A minibinder for the transcription factor Pcc1, followed mutation by mutation

The target is the transcription factor Pcc1 from Candidatus Marsarchaeota group 2, and the stretch used here may be only one domain of it. Target sequence: MYSKRMVRRLWPSPSEVCSVSTSTLGLTEVDAELCVHMVSPAQAESVYWAVLPEVETWPRGATSVRLTLSGSTVCAYIHATRISDMRAALNSVGSWLHVAATLLGEVA

The site on the target combines an exposed strand, running roughly from Thr28 to Met38, with a helical face that includes Ile83, Arg87, Leu90, Gly94, Leu97 and His98. The strand offers backbone groups for pairing, and the helices offer mostly greasy patches with a few polar or charged side chains. Every structure and every outcome below is computed, by predicting the complex and judging its interface; nothing here is measured.

The binder is a minibinder of 71 residues. Starting sequence: MHYPYLIEISLRFKFNDDDDPRIIRVTLSRANGGTVKAEAREEYDDDEDDEEEEEELIRLILEFASRFFRV

In silico complex, binder last:
């Protein structure tokens, strides 16, 4: 595992948060792009088709999900208006991609 | 056939008081020999502090990526 320090340096101090915290109350949207670059186009295509039905039946409401396939890469695009909704969507989409990749990555 | 060699995750946060969306990109890759490389950086220099919820999303993304590198 490489550097953890890259994550920590982007946050301002707690005292700055106290003085400007109103900006965090203004969150209107959060978008996530989760791209998985696989070893082969055939594997990516199989994962895409396995996950696509779940994305197409995604409940309508505060979140939306799209799935794309390009070469050996499958991308999921998630839109939400609250962090808690994004967390739930990421858990679902990430789990589906993981399960599909595991099942379709069989070494038979 | 093993799991994906490279995972890229991008989060874009937009605030109605701020026209500068905050973008955090997390890249995970498996090097030859099985070493996992993790790299996260903000593409946009924003001095505003992220709430604990945003930090939780970053941890969630890293957790997802680690699952993809394991069976």
């Amino acid at each position: 595992m490489y550097s953890k320090r890259m994550v920590r340096r982007l946050w301002p101090s707690p005292s700055e948060v106290c003085s400007v915290s109103t900006s965090t109350l203004g969150l209107t949207e959060v978008d996530a792009e989760l791209c998985v670059h696989m070893v082969s186009p055939a594997q990516a295509e199989s994962v895409y088709w396995a996950v696509l039905p779940e994305v197409e039946t995604w409940p309508r409401g505060a979140t939306s999900v799209r799935l794309t396939l390009s070469g050996s890469t499958v991308c999921a695009y998630i839109h939400a208006t609250r962090i808690s909704d994004m967390r739930a969507a990421l858990n679902s989409v990430g789990s589906w991609l993981h399960v599909a990749a595991t099942l379709l990555g069989e070494v038979a | 056939m093993h799991y994906p060699y490279l995972i890229e995750i991008s989060l874009r946060f937009k605030f109605n008081d701020d026209d500068d969306p905050r973008i955090i990109r997390v890249t995970l890759s498996r090097a030859n020999g099985g070493t996992v490389k993790a790299e996260a950086r903000e593409e946009y220099d924003d001095d505003e502090d992220d709430e604990e919820e945003e930090e939780e999303l970053i941890r969630l993304i890293l957790e997802f990526a680690s699952r993809f590198f394991r069976v």

In the starting model, the binder's first strand pairs with the target strand through residues such as Leu6, Glu8, Ser10, Arg12 and Lys14. One binder helix lays Leu57, Leu60, Phe64 and Phe68 against the target's helical face. Each mutant below is compared with the best design so far.

Is the double mutation p.Ile9Asn with p.Arg12Gln likely to strengthen binding? Both residues sit in the binder's first strand. Ile9 packs against the target's Leu34, and Arg12 pairs backbone to backbone with the target's Asp31.

Result: No, it probably weakens it. The mutant is not placed reliably on the target, so no new contacts can be read. A likely factor is that Asn9 puts a polar group where a greasy one faced Leu34, but the two mutations are not separated. The starting design stays the best so far.

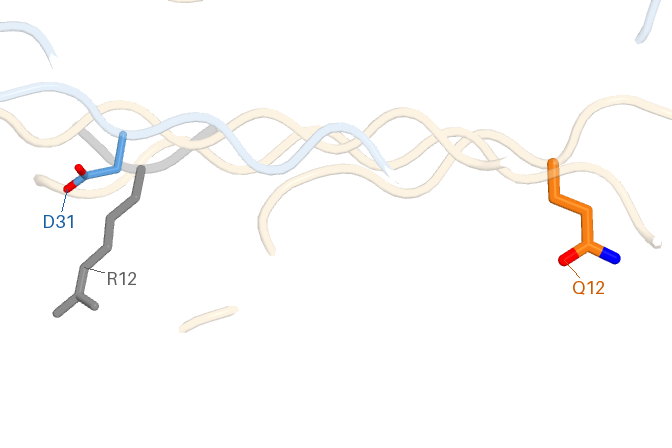
The p.Arg12Gln mutation near the target's Asp31, with the old side chain in gray, the new one in orange and the target in blue, the mutant being laid onto the earlier design's pose. Each close-up shows one of several predicted models, with close polar atoms joined by dashes; the text follows the consensus of the predictions, so the two can differ.

Is the p.Tyr3Arg and p.Lys14Glu mutant an improvement over the best design so far for binding the target? Tyr3, in a loop, packs on the target's Ala101. Lys14, on the first strand, pairs with the backbone of Thr28 and Glu29 and forms a salt bridge with Glu29.

Result: No, it is predicted to be on par, and neither mutation is kept. The Arg3 side chain hydrogen-bonds to the backbone of the target's Gly105, while Glu14 keeps its backbone pairing but brings a negative charge close to Glu29. The pose also shifts. The new bond and the like charges may offset each other.

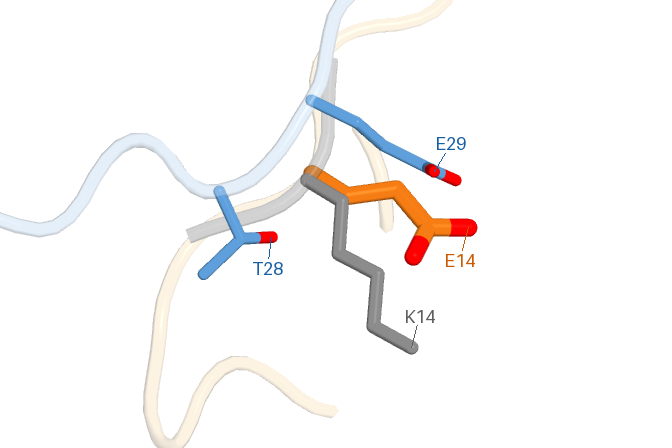
The p.Lys14Glu mutation beside the target's Thr28 and Glu29.

Would the p.Phe15Tyr and p.Asn16Glu mutant be preferred over the best design so far for engaging the target? Phe15, near the end of the first strand, packs on the target's Thr24, Gly26 and Leu27. Asn16, just after it, pairs with the backbone of Gly26 and packs on Gly26 and Thr28.

Result: Yes, it is predicted to bind better, and both mutations are carried forward. Tyr15 still covers Gly26 and Leu27, and Glu16 keeps its pairing with Gly26. The contacts at these two positions do not explain the gain. The pose shifts, however, and the binder's His2 now hydrogen-bonds to the target's Gln43, which may contribute.

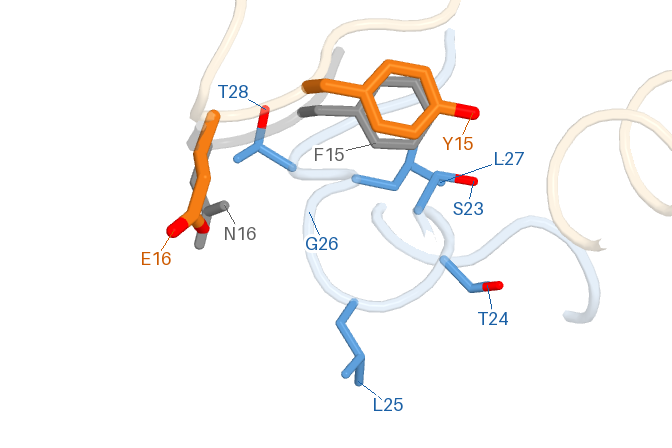
The p.Phe15Tyr and p.Asn16Glu mutations near the target's Ser23 to Thr28.

Thinking about p.Leu6Lys, p.Glu42Arg and p.Leu60Phe together for the binder: worth it? Leu6 pairs with the backbone of the target's His37 and packs on it. Glu42, on the third strand, has no steady contact. Leu60, on the helix, packs on the target's Arg87 and Asn91.

Result: Probably, yes. A gain in binding is predicted, and all three mutations are carried forward. Lys6 keeps the contacts of Leu6, Arg42 only grazes the target's Trp11, and Phe60 touches Leu90 as well as Arg87 and Asn91. The larger aromatic ring may help by covering more surface, though the three mutations arrive together. His2 loses its contacts with Gln43 as the pose shifts.

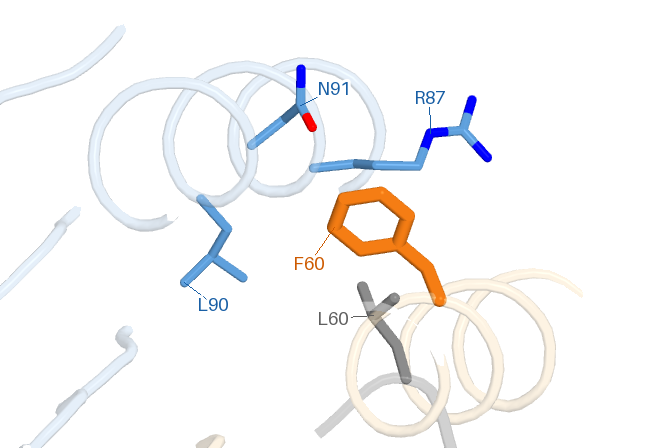
The p.Leu60Phe mutation against the target's Arg87, Leu90 and Asn91.

If it isn't too much trouble, could you let me know whether p.Lys6Ala, p.Asp50Leu and p.Arg67Ala together are likely to hurt the interaction with the target? Lys6 pairs with His37, Asp50 lies in a loop without steady contact, and Arg67, on the helix, lightly touches the target's Asn91, Ser95 and His98.

Result: No, the interaction probably stays the same, and the mutations are not kept. Ala6 holds the same contacts with His37, Leu50 still has none, and Ala67 only brushes His98. Elsewhere, Arg12 loses a salt bridge with the target's Asp31, while Glu54 gains packing on Ile83. Position 6 seems to work largely through its backbone, which would explain why a short side chain suffices.

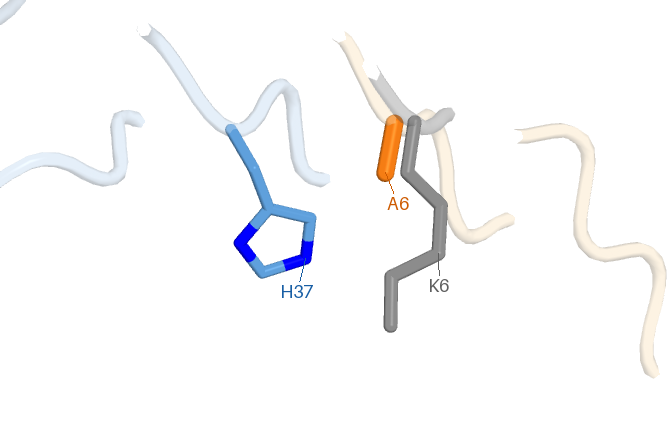
The p.Lys6Ala mutation at the target's His37.

Is p.Asp49Pro with p.Ile61Ala likely to strengthen binding? Asp49, in a loop, makes slight contact with the target's Pro12. Ile61, on the helix, packs on the target's Leu90.

Result: No, probably neutral, so the best design so far is unchanged. Pro49 makes only slight contact with the target's Tyr2, and Ala61 is too short to keep a steady contact. The pose shifts and the binder's Ile7 now packs on the target's Val36, which may make up for the loss at Leu90.

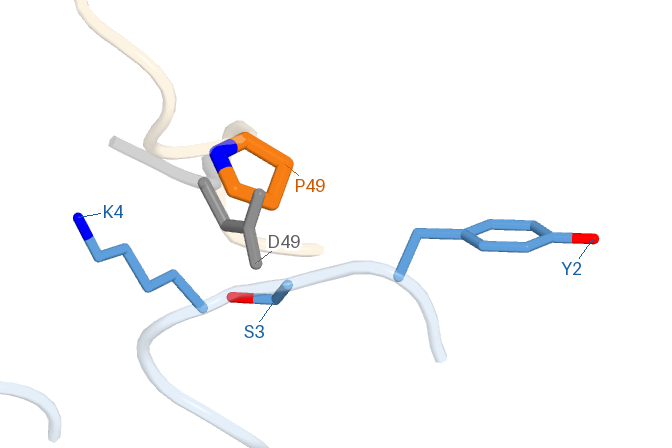
The p.Asp49Pro mutation near the target's Tyr2, Ser3 and Lys4, with the old binder laid onto the new pose.

Is the p.Lys14Ile and p.Asp46Val mutant an improvement over the best design so far for binding the target? Lys14 pairs with the backbone of the target's Thr28 and Glu29 and packs on Glu29. Asp46, in a loop, has no steady contact.

Result: No, it is predicted to be on par, and neither mutation is kept. Ile14 retains every contact Lys14 had, and Val46 still touches nothing steadily. The likely reason is that position 14 is held mainly by backbone pairing, which does not depend on the side chain's charge.

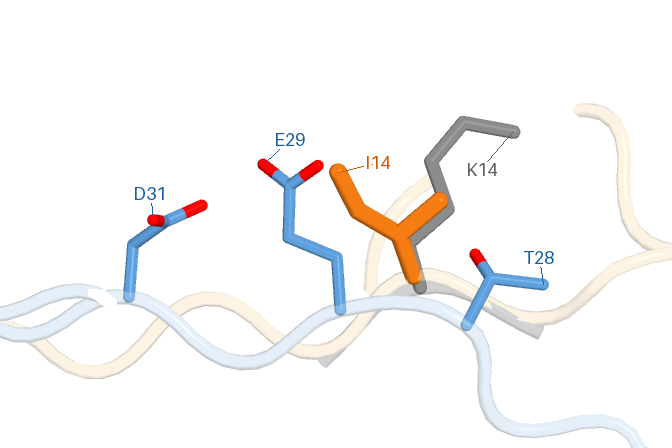
The p.Lys14Ile mutation by the target's Thr28, Glu29 and Asp31, with the old binder laid onto the new pose.

Would the p.Asp46Glu, p.Asp50Glu and p.Arg59Glu mutant be preferred over the best design so far for engaging the target? Positions 46 and 50 are in loops and 59 is on the helix; none has a steady contact with the target.

Result: No; neither is predicted to bind better, and the mutations are dropped. Glu46 just reaches the target's Leu10, while Glu50 and Glu59 remain without steady contact. Mutations away from the interface would be expected to change little.

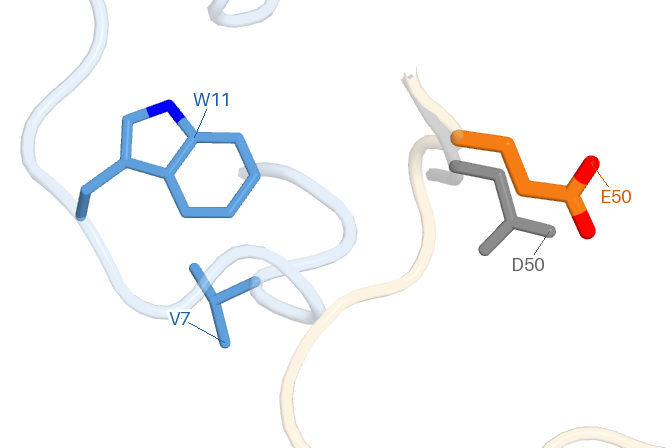
The p.Asp50Glu mutation, with the target's Val7 and Trp11 drawn.

Thinking about p.Tyr3Ser with p.Lys37Tyr for the binder: worth it? Tyr3 now packs on the target's Thr102, and Lys37, on the third strand, has no steady contact.

Result: Not for binding; no change is expected, and the best design so far stands. Ser3 is smaller and merely skims the target's Val39, and Tyr37 still finds no partner. The pose shifts, but the contacts do not show what compensates for the lost packing.

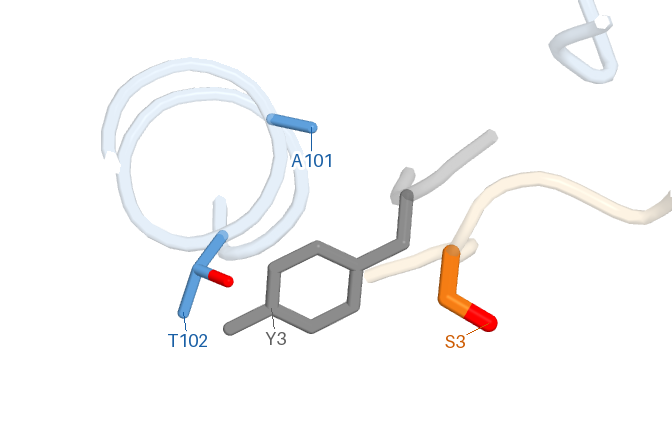
The p.Tyr3Ser mutation near the target's Ala101 and Thr102.

If it isn't too much trouble, could you let me know whether p.Tyr15Phe with p.Phe64Tyr is likely to hurt the interaction with the target? Tyr15 packs on the target's Gly26 and Leu27, and Phe64, on the helix, packs on Gly94.

Result: Yes, it likely hurts it, and Tyr15 and Phe64 both stay. Phe15 keeps the same contacts. The Tyr64 side chain even gains hydrogen bonds to the backbone of the target's Gly94 and Ser95, although the binder's Glu53 stops packing on Ile83. The contacts do not explain the predicted loss, and the two mutations cannot be told apart.

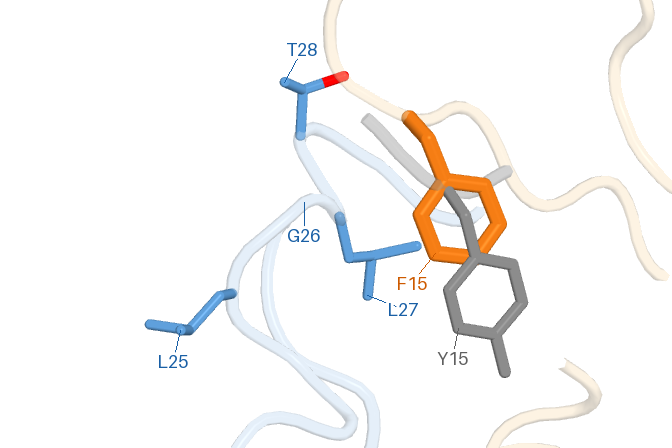
The p.Tyr15Phe mutation beside the target's Leu25 to Thr28.

Is p.Pro4Val with p.Ser10Ile likely to strengthen binding? Pro4, in the loop before the first strand, packs on the target's Val36 and Met38. Ser10 pairs with the backbone of the target's Glu33.

Result: Yes, likely, and both mutations are carried forward. Val4 still packs on Val36, and Ile10 keeps its pairing while adding side-chain packing on Glu33. The pose shifts, giving Tyr3 a backbone pairing with the target's Val39, while Arg12 loses its salt bridge with Asp31. The bulkier Ile10 may help by covering more of the strand, but the pair is not separated.

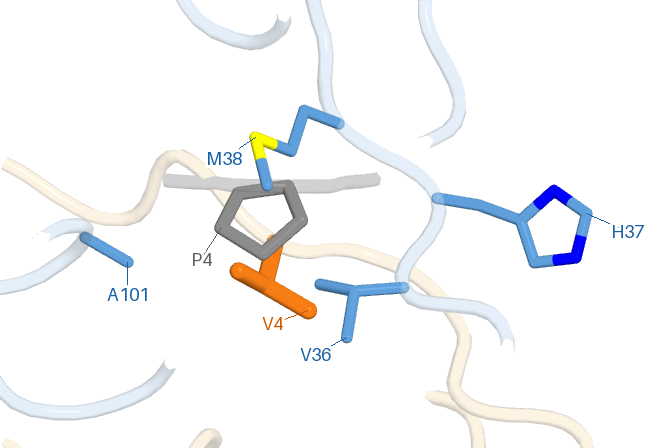
The p.Pro4Val mutation near the target's Val36, His37, Met38 and Ala101.

Is the p.Phe64Leu and p.Val71Gln mutant an improvement over the best design so far for binding the target? Phe64 packs on the target's Gly94 and Ser95, and Val71, at the binder's end, has no steady contact.

Result: Yes, an improvement is predicted, and both mutations are carried forward. Leu64 packs on Leu90 and Gly94, while Gln71 remains without steady contact. Glu53 also hydrogen-bonds through its side chain to the backbone of the target's Thr24. Leu64 may suit this spot because it sets a greasy side chain against greasy Leu90.

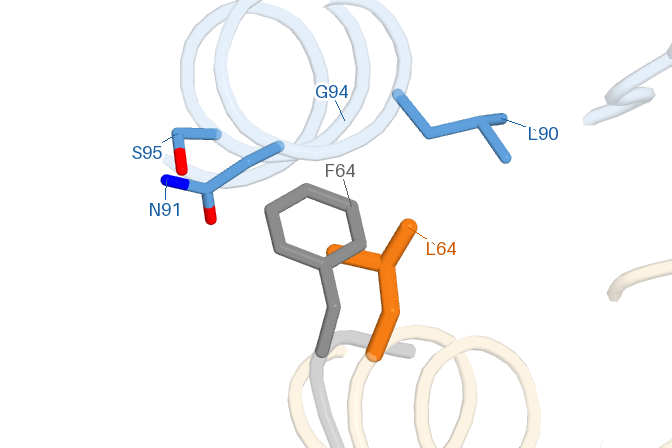
The p.Phe64Leu mutation against the target's Leu90, Asn91, Gly94 and Ser95.

Would the p.Val4Phe and p.Lys6Tyr mutant be preferred over the best design so far for engaging the target? Val4 packs on the target's Val36 and Met38, and Lys6 pairs with His37 and packs on it.

Result: No, the best design so far is predicted to bind better, and it keeps Val4 and Lys6. Phe4 has only faint contact with His37, Met38 and Val39, whereas Tyr6 holds its place on His37. Glu8 loses a hydrogen bond to His37. Phe4 may simply be too large to settle where Val4 did, though Tyr6 changes at the same time.

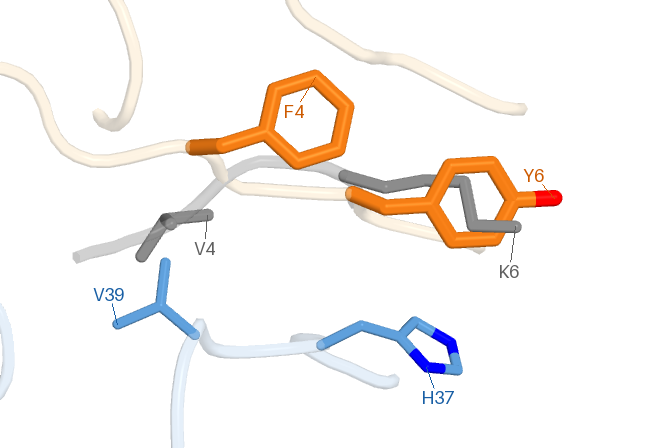
The p.Val4Phe and p.Lys6Tyr mutations near the target's His37 and Val39, with the old binder laid onto the new pose.

Thinking about p.Tyr3Val with p.Asp50Leu for the binder: worth it? Tyr3 pairs with the backbone of the target's Val39 and packs on Gln43 and Gly105. Asp50 has no steady contact.

Result: Probably, yes. A gain in binding is predicted, and both mutations are carried forward. Val3 keeps the backbone pairing and packs on Met38, Gln43 and Leu104, while Leu50 still has no steady contact. Glu54 and Leu57 gain packing on Ile83 and Met86, but Glu8 loses its hydrogen bond to His37. A compact greasy side chain beside Met38 and Leu104 is a plausible reason.

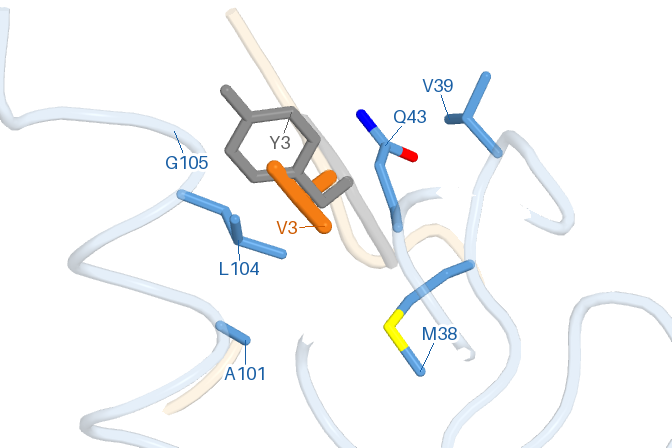
The p.Tyr3Val mutation among the target's Met38, Val39, Gln43, Ala101, Leu104 and Gly105.

If it isn't too much trouble, could you let me know whether p.Arg59Glu with p.Phe68Leu is likely to hurt the interaction with the target? Arg59 has no steady contact. Phe68, near the end of the helix, packs on the target's Val36, Leu97 and His98.

Result: Yes, it likely hurts it, so Arg59 and Phe68 stay. Leu68 still packs on Leu97 and His98 but trades Val36 for Leu34, and Glu59 has no steady contact. Glu8 even gains a hydrogen bond to His37. The contacts leave the predicted loss largely unexplained, and neither mutation can be singled out.

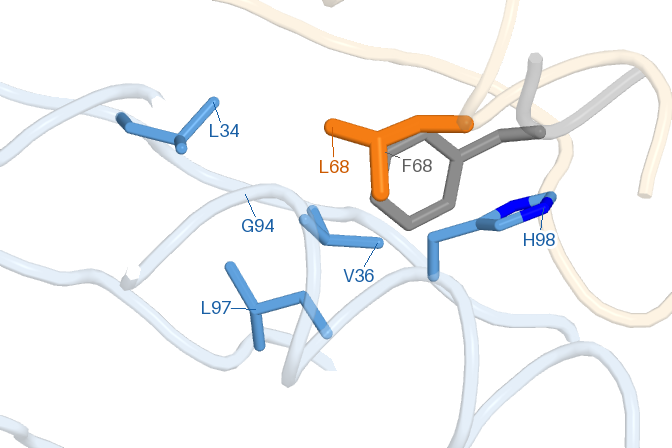
The p.Phe68Leu mutation near the target's Leu34, Val36, Gly94, Leu97 and His98.

Is p.Glu8Gln with p.Glu54Gln likely to strengthen binding? Glu8 pairs with the backbone of the target's Cys35, and Glu54, on the helix, packs on Ile83.

Result: No, probably neutral, and the best design so far is unchanged. Gln8 and Gln54 keep those contacts, though Leu57 no longer packs on Met86. The negative charges at these positions seem to matter little, since neither makes a salt bridge with the target.

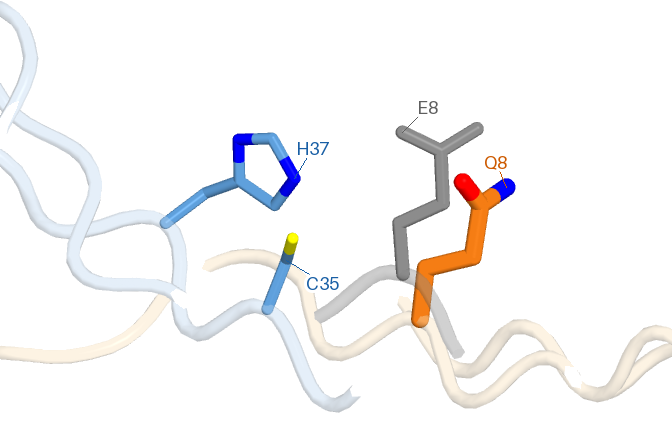
The p.Glu8Gln mutation near the target's Cys35 and His37.

Is the p.Ile7Val and p.Phe68Leu mutant an improvement over the best design so far for binding the target? Ile7, on the first strand, packs on the target's Val36, and Phe68 packs on Val36, Leu97 and His98.

Result: No, it is predicted to be on par, and neither mutation is kept. Val7 is shorter and makes only passing contact with Leu34 and Cys35, and Leu68 packs on Leu34, Leu97 and His98. Gln71 now packs on His98 and Ala101 and hydrogen-bonds to Thr102, which may offset the weaker packing on Val36.

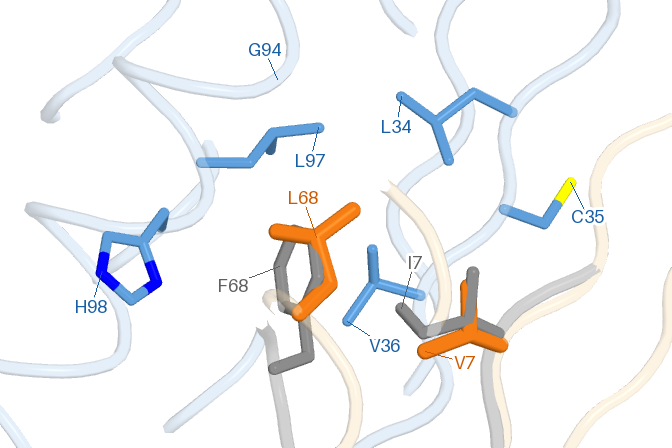
The p.Ile7Val and p.Phe68Leu mutations near the target's Leu34, Cys35, Val36, Gly94, Leu97 and His98.

The overall best is therefore the mutant that took on p.Tyr3Val and p.Asp50Leu, on top of the mutations carried forward before it. It is predicted to be far better than the starting design, with a confidently modelled interface, though whether it really binds is unknown. Final sequence: MHVVYKIEIILRFKYEDDDDPRIIRVTLSRANGGTVKAEARREYDDDEDLEEEEEELIRFILELASRFFRQ

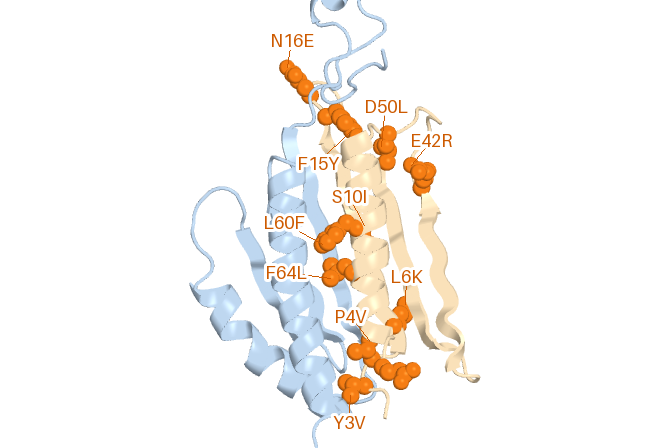
The whole final complex, with the target in pale blue, the binder in pale orange and the side chains that differ from the start as orange spheres.

What does this target want from a binder? The predictions favor a strand that pairs along the target's own strand, from about Gly26 to Val39, and a helix with a greasy face. In the strand, positions 6, 8 and 14 tolerate varied side chains because backbone pairing persists. Position 9 faces Leu34 and probably wants a greasy residue; the polar change there fared badly, but alongside a change at 12. Position 10 appears to gain from Ile, and position 15 accepts Tyr or Phe with the same contacts.

At the strand's leading end, compact Val at positions 3 and 4 looks favorable, and Phe at position 4 is best avoided, with the caution that it was tried only alongside Tyr6. Position 3 also tolerated Arg and Ser in earlier designs, so its demand is loose.

On the helix, positions 57, 60, 64 and 68 carry the contacts with Ile83, Arg87, Leu90, Gly94, Leu97 and His98. The predictions favor Phe at 60 and Leu at 64, while Tyr at 64 belongs to a losing pair despite its extra hydrogen bonds. At 68, Phe is the safer choice, since Leu came with one loss and one tie. Positions that do not touch the target, such as 46 and 50, offer little to gain by themselves. Above all, a new hydrogen bond is no guarantee of a better prediction; greasy side chains that fit the target's greasy patches, on a well-paired strand, are the more consistent theme.